# Designing an antibody Fv against a bacterial DPH-type MB domain-containing protein

The target is a bacterial DPH-type MB domain-containing protein: MNIVYDSDLSDELKPSVEEVIKESITEPCSCGCDEIYVSIQDGNKIDVKCYDCGTSYFELEVEIEEEEIAT

The starting Fv, numbered sequentially along its heavy chain (HC) and light chain (LC), is: VH: EVQLQESGPGLVQPSQSLSITCTVSGFSLTKNNVHWVRQSPGKGLEWLGVIFSVGLRTYNAAFISRLSISKDNSKSQVFFKMNSLQTNDTAIYFCVRTKKFRRELDYWGQGTLVTVSA VL: DVLMTQTPLSLPVSLGDQASISCRSSQTLRDSNGTYLLEWYLQKPGQSPKLLIYKASNRFSGVPDRFSGSGSGTDFTLKISRVEAADLGVYYCFQSAKGPYTFGGGTKLEIK

Folding the sequences together gives this model.
Amino acid sequence: MNIVYDSDLSDELKPSVEEVIKESITEPCSCGCDEIYVSIQDGNKIDVKCYDCGTSYFELEVEIEEEEIAT
Amino acid sequence: EVQLQESGPGLVQPSQSLSITCTVSGFSLTKNNVHWVRQSPGKGLEWLGVIFSVGLRTYNAAFISRLSISKDNSKSQVFFKMNSLQTNDTAIYFCVRTKKFRRELDYWGQGTLVTVSA
Amino acid sequence: DVLMTQTPLSLPVSLGDQASISCRSSQTLRDSNGTYLLEWYLQKPGQSPKLLIYKASNRFSGVPDRFSGSGSGTDFTLKISRVEAADLGVYYCFQSAKGPYTFGGGTKLEIK
Repeated sequence: MNIVYDSDLSDELKPSVEEVIKESITEPCSCGCDEIYVSIQDGNKIDVKCYDCGTSYFELEVEIEEEEIAT
Repeated sequence: EVQLQESGPGLVQPSQSLSITCTVSGFSLTKNNVHWVRQSPGKGLEWLGVIFSVGLRTYNAAFISRLSISKDNSKSQVFFKMNSLQTNDTAIYFCVRTKKFRRELDYWGQGTLVTVSA
Repeated sequence: DVLMTQTPLSLPVSLGDQASISCRSSQTLRDSNGTYLLEWYLQKPGQSPKLLIYKASNRFSGVPDRFSGSGSGTDFTLKISRVEAADLGVYYCFQSAKGPYTFGGGTKLEIK
């Protein structure tokens, strides 16, 4: 399975995204394509979709630092 | 031994936010994934989302607009936040582990009841 | 979403009986490796669910061999060869083949 990253996705995120993709996507798209396109929107939303037909597998969220996590 | 424990507010008013803390022991959040599942009389068991060991997360599309999951690896805590609660969000909420690269939900917390009532 | 349908909804038994519970999915649960991503859980009254069977047929650690899972494609079965009191509760199937992951509606195993 080949992964193509949009140029806006930072190199620091690529290893983590690749790991999740390998864990979560174990078969080609229903259209037959085995290439995955990864893009980032709004700086924190990573879309993982089929390169050929554009069908989304899932959306990943990058953790945003919160000033207070405890409640 | 593997344990997960949820701590939540019990009672929430409609339109307010829900925050639940899952405290884990016997495993590292850097080598395991944590899922959130709820159980209600109307909808049974529903999978809500997962935070992966690497810190990325994905959500059930039905909840994505109002759900946020985060964690603190050093404190062994996972945080669940859901906005805009309504009465049909009344449920028992569970945090649940999978080992990295596994799909089975092998250890469940005891659950915390959240009641949404005017 | 993948719909998971369990039958029966309620299964009354006598202790020592064989029990059989069906789970049917609206889509195949087979991954590219031929693995069926289907799990069975037991929830006893007042407890959280506990894993019994993963990948359709594998018993989780500590699960007695009187529990067996089988099936392929969209049709899966959990069998209990000799029901004991500790086996009473609600059984759920669960699929993790396609997001969002979904549970069946449950089958209550109870005494006649």

All structures and binding effects here are model predictions, and experiments might show otherwise.

## The heavy-chain loops

True or false: changing HC threonine 58 to proline gives looser predicted binding than the starting design, our template. True, it is looser. In CDR-H2, Thr58 hydrogen-bonds to the backbone of target Glu59. Proline has no hydrogen-bond donor and restricts the backbone, which may explain why this design cannot be placed reliably on the target.

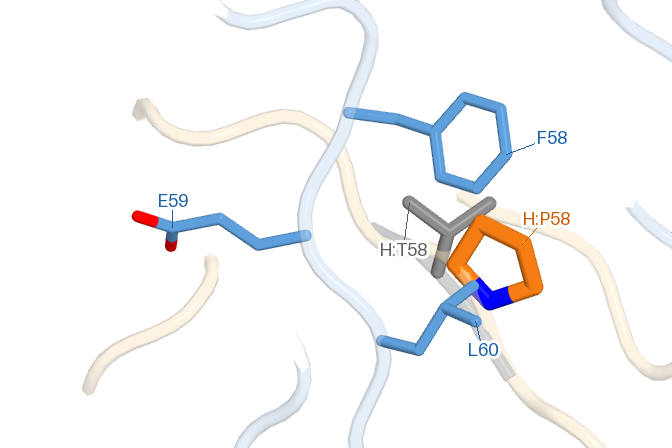
HC threonine 58 to proline beside target Phe58, Glu59 and Leu60, with the old side chain gray, the new one orange and the target blue. Dashes in these pictures mark polar contacts in a single prediction; the description keeps to bonds found in a majority of the models.

Is predicted binding lost with HC phenylalanine 52 to lysine? Yes, it declines sharply. This CDR-H2 ring rests against Val20 and Glu23 on the target's helix. With lysine the binding mode is uncertain, but a flexible, charged chain is probably a poor cover for valine.

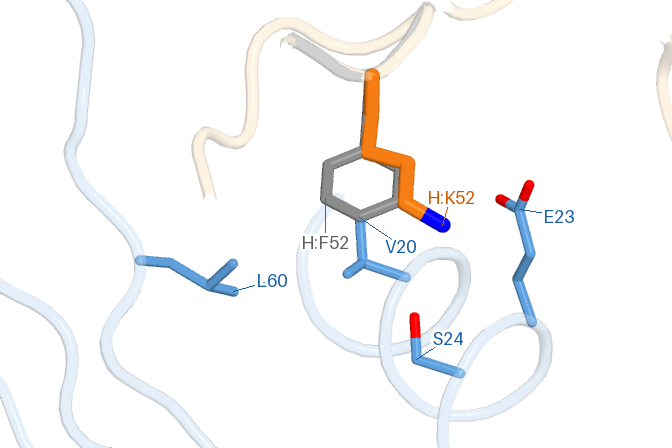
HC phenylalanine 52 to lysine, overlaid on the template's pose, near target Val20 and Glu23.

True or false: HC phenylalanine 101 to asparagine would outperform the template. False, the two are predicted to tie. In CDR-H3, Phe101 lies against target Glu19 and Glu23. Asparagine gives up that packing but keeps the backbone hydrogen bond to Glu23, so the ring appears dispensable.

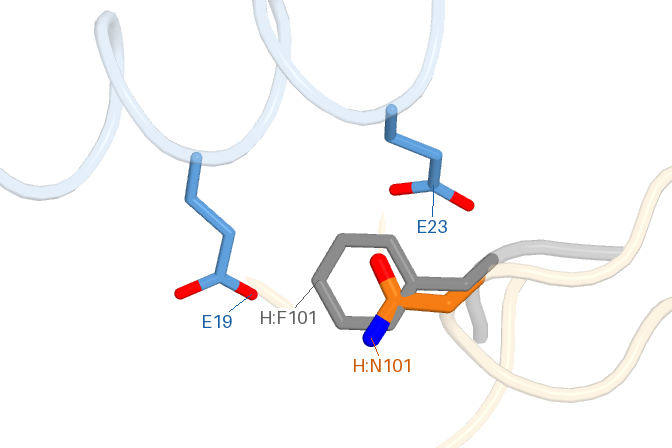
HC phenylalanine 101 to asparagine beside target Glu19 and Glu23.

True or false: with HC tyrosine 59 to isoleucine, the Fv is expected to bind less tightly. True, it falls behind the template. Tyr59, in CDR-H2, both leans on target Glu61 and hydrogen-bonds to it. Isoleucine has no hydroxyl to offer a carboxylate, a likely cost, although its own placement is uncertain.

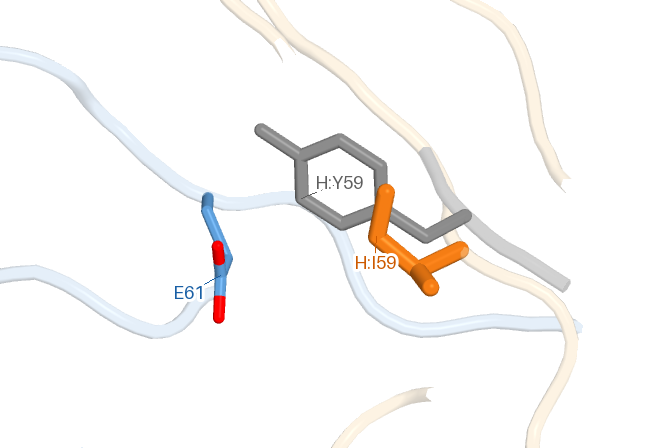
HC tyrosine 59 to isoleucine beside target Glu61.

Does HC arginine 57 to leucine cost binding? Yes, predicted binding declines. From CDR-H2, Arg57 pairs backbone to backbone with target Glu61, and both packs and forms salt bridges with Glu61 and Glu63. No dependable arrangement emerges for leucine, which cannot complement those acids.

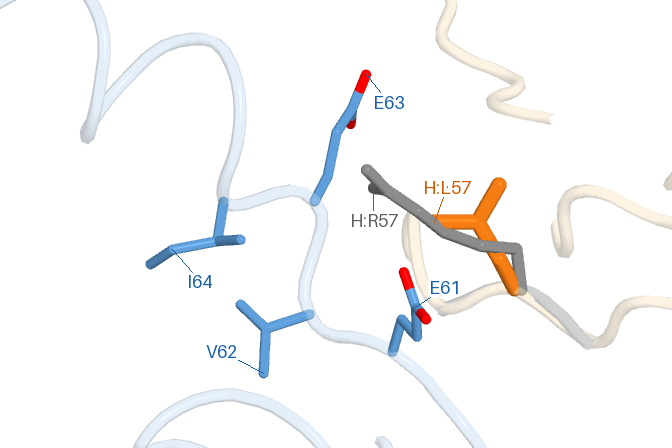
HC arginine 57 to leucine beside target Glu61 through Ile64.

## Along the target's strand

True or false: LC glycine 99 to phenylalanine would beat the template in modelled binding. True, it would. The CDR-L3 glycine has no lasting contact with the target, whereas phenylalanine reaches target Ser24 on the helix and Phe58 on the strand. The ring probably buries previously unused surface. This design becomes the template.

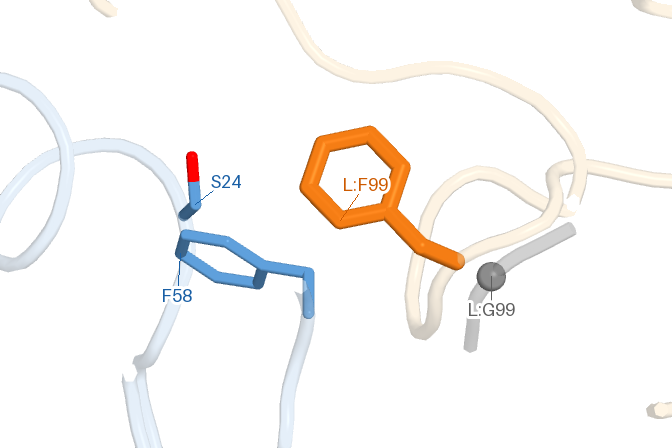
LC glycine 99 to phenylalanine beside target Ser24 and Phe58.

True or false: HC arginine 57 to tyrosine loosens predicted binding. True, the design binds less tightly in the model. Tyrosine keeps the backbone pairing and packing with target Glu61, but replaces the salt bridge with a hydrogen bond and loses Glu63. Neighboring HC Leu56 also slips off target Val20 and Leu60. As with leucine, missing charge is a plausible cause.

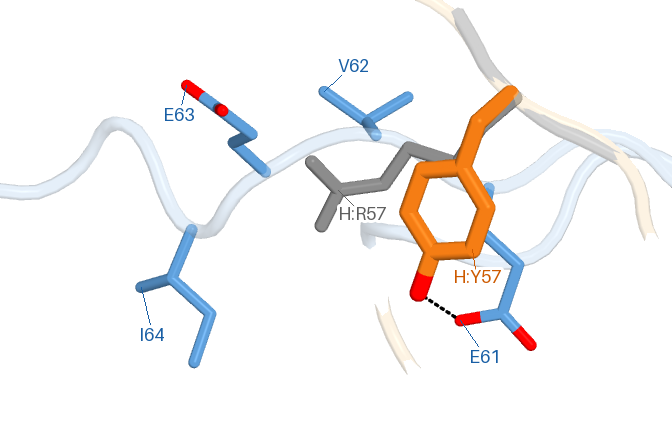
HC arginine 57 to tyrosine beside target Glu61 through Ile64.

## CDR-L1 and the target's loop

Is binding lost with LC serine 32 to glutamate? No, it is predicted to be preserved. Ser32, in CDR-L1, hydrogen-bonds to the backbone of target Thr26 through both its backbone and its side chain. Glutamate keeps the first bond and trades the second for packing on Thr26.

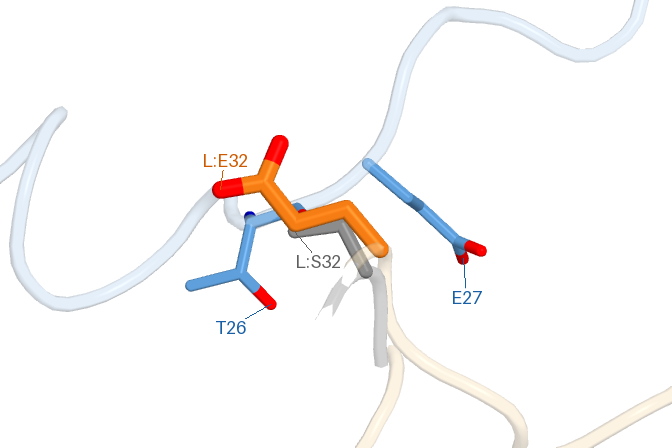
LC serine 32 to glutamate beside target Thr26 and Glu27.

True or false: LC serine 32 to arginine would outperform the template. False, the prediction is a tie. Arginine keeps the backbone bond, touches target Met1, Thr26 and Glu27, and forms a salt bridge with target Asp34. LC Leu37 gains contact with Thr26, while HC Leu56 loses target Leu60. Extra contacts bring no net benefit here.

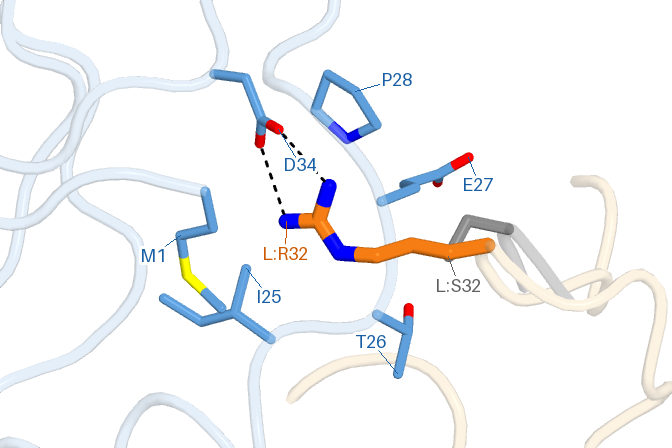
LC serine 32 to arginine among target Met1, Thr26, Glu27 and Asp34.

True or false: LC serine 32 to asparagine binds less tightly than the template. False; computed binding is roughly equal. Asparagine retains both hydrogen bonds and settles against target Thr26 and Glu27. Acidic, basic and neutral replacements all keep the backbone bond, which suggests it matters more than the side chain.

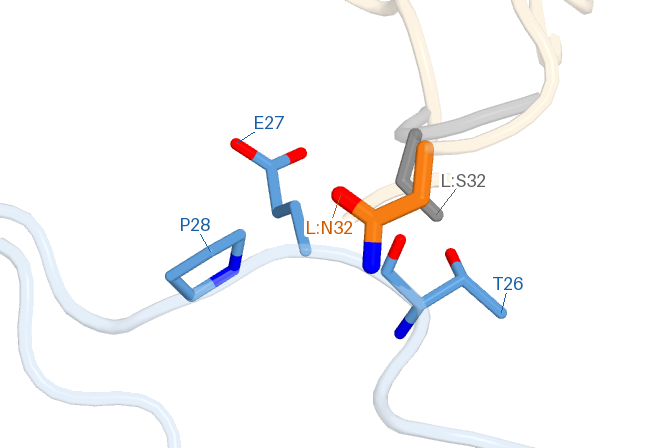
LC serine 32 to asparagine beside target Thr26, Glu27 and Pro28.

## Around target Glu23 and Glu27

Does binding suffer with HC lysine 99 to tyrosine? No, it is expected to hold steady. Both residues only graze target Glu23 from CDR-H3, so there seems to be little interaction to lose or gain.

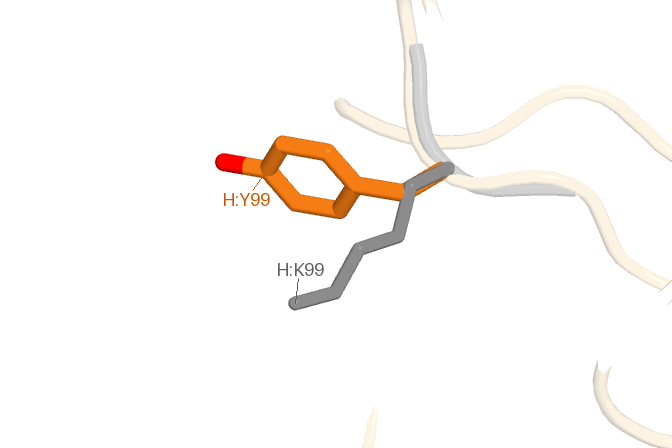
HC lysine 99 to tyrosine, with no target residue near enough to draw.

True or false: HC asparagine 33 to arginine would outdo the template. False, it is predicted to underperform. At this CDR-H1 position, a hydrogen bond to target Glu23 becomes a salt bridge. However, Glu23 loses its packing with HC Phe52 and its bond to the HC Phe101 backbone. The longer side chain may disrupt a network worth more than the new charge pair.

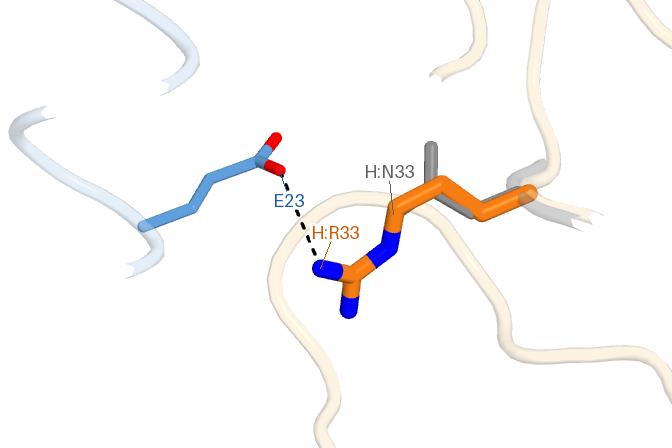
HC asparagine 33 to arginine beside target Glu23.

True or false: LC lysine 98 to arginine weakens modelled binding. False; it is about equal. The CDR-L3 lysine forms a salt bridge with target Glu27, while arginine finds no stable partner. That bridge may contribute little.

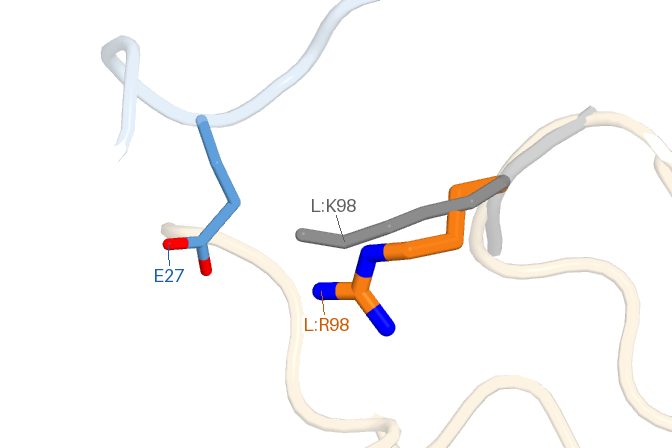
LC lysine 98 to arginine beside target Glu27.

Is binding lost with HC arginine 102 to glutamate? No, the prediction is a gain. Either residue merely brushes target Glu23, so contacts do not explain the result. One possibility is that the change eases repulsion within CDR-H3, which is rich in positive charge. This design is the new template.

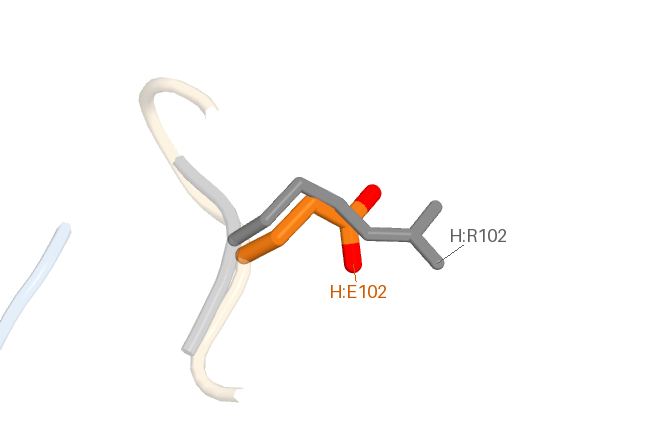
HC arginine 102 to glutamate, with no target residue near enough to draw.

True or false: HC phenylalanine 101 to histidine would outperform the template. False, it would underperform in the model. Histidine keeps the packing on target Glu19 and the backbone bond to Glu23, but neither it nor HC Phe52 now packs against Glu23. Since asparagine is tolerated here in an earlier template, disturbing Phe52 is a likelier cause than losing the Phe101 ring.

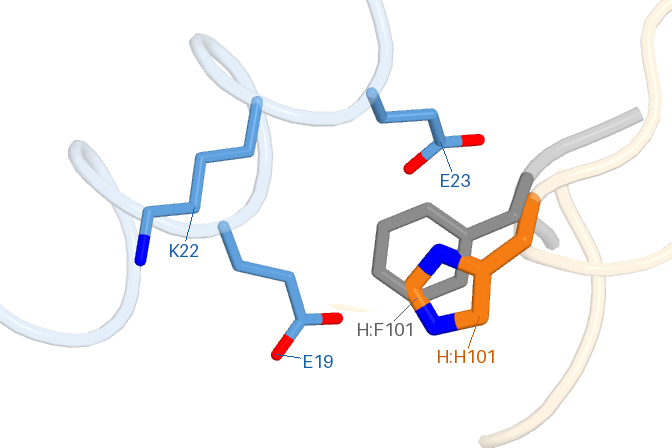
HC phenylalanine 101 to histidine beside target Glu19, Lys22 and Glu23.

True or false: HC phenylalanine 52 to asparagine binds less tightly than the template. True, predicted binding is far weaker. The ring's cover over target Val20 and Glu23 is removed, and the docking becomes uncertain. A small neutral amide fares as badly as lysine, pointing to a need for a broad hydrophobic face.

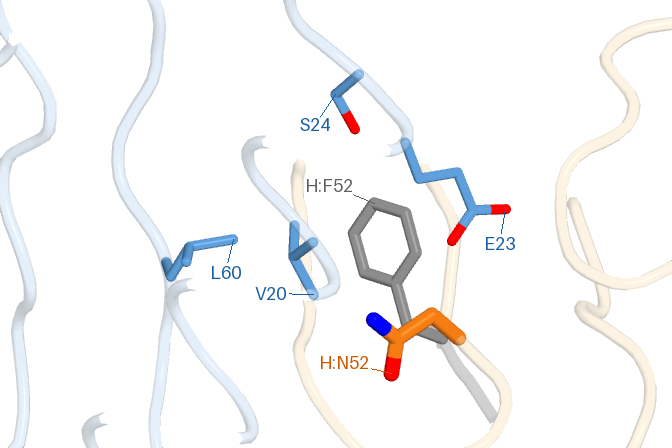
HC phenylalanine 52 to asparagine, overlaid on the template's pose, near target Val20 and Glu23.

## Acidic side chains on the strand and loop

Is predicted binding lost with HC arginine 57 to histidine? Yes, it declines steeply. Short and mostly uncharged, histidine keeps the backbone pairing and packing with target Glu61, but loses both salt bridges and all contact with Glu63. The HC Tyr59 bond to Glu61 and the LC Lys98 bridge to target Glu27 also disappear. All three replacements thus suggest that this site needs a long, positive side chain.

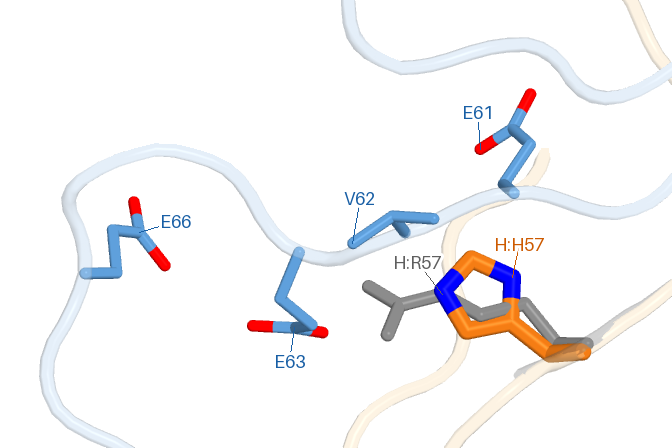
HC arginine 57 to histidine beside target Glu61, Val62 and Glu63.

True or false: LC alanine 97 to leucine would outperform the template. True, it is predicted to bind better. The CDR-L3 alanine scarcely reaches target Ser24, whereas leucine lies against target Glu27, probably along its nonpolar stem. HC Arg103 also gains a hydrogen bond to target Thr26, and either contact could help. This change is kept.

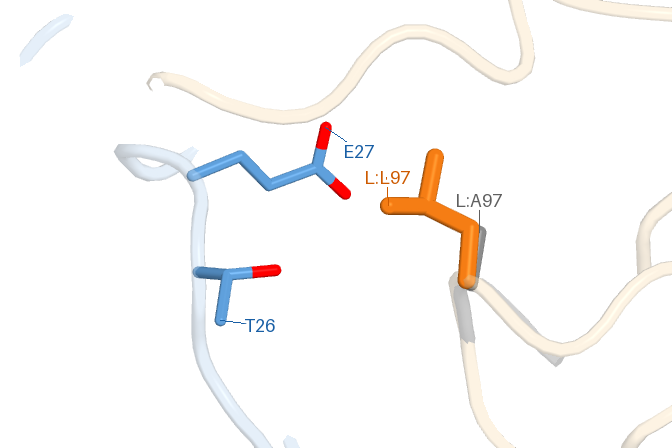
LC alanine 97 to leucine beside target Thr26 and Glu27.

## What the target wants from a binder

The best design combines LC glycine 99 to phenylalanine, HC arginine 102 to glutamate and LC alanine 97 to leucine. It has a confidently modelled interface and is predicted to bind far better than the start.

Its sequence is: VH: EVQLQESGPGLVQPSQSLSITCTVSGFSLTKNNVHWVRQSPGKGLEWLGVIFSVGLRTYNAAFISRLSISKDNSKSQVFFKMNSLQTNDTAIYFCVRTKKFERELDYWGQGTLVTVSA VL: DVLMTQTPLSLPVSLGDQASISCRSSQTLRDSNGTYLLEWYLQKPGQSPKLLIYKASNRFSGVPDRFSGSGSGTDFTLKISRVEAADLGVYYCFQSLKFPYTFGGGTKLEIK

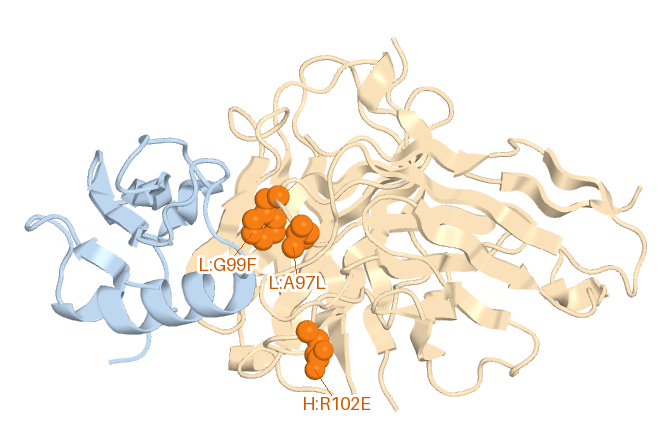
The final complex, with the target pale blue, the binder pale orange and the changed side chains as orange spheres.

The predictions favor an intact CDR-H2: a hydrophobic ring at HC 52 over target Val20 and Glu23, arginine at HC 57 facing Glu61 and Glu63, and hydrogen-bonding threonine and tyrosine at HC 58 and 59 along the target's strand. At HC 33, compact asparagine is preferred to arginine. HC Val54, Leu56, Lys100 and Arg103 also contact the target, but their roles are untested.

They also favor larger hydrophobic side chains at LC 97 and 99, reaching target Glu27, Ser24 and Phe58, and glutamate at HC 102 for reasons that remain unclear. LC 32, LC 98 and HC 99 tolerate the changes tried.

The predictions argue against polar residues at HC 52, neutral ones at HC 57, proline at HC 58, isoleucine at HC 59 and histidine at HC 101. Although this surface is acidic, added positive charge brings no predicted gain at either site tried on CDR-L1 and CDR-H1, and preserving the network around target Glu23 appears to matter more.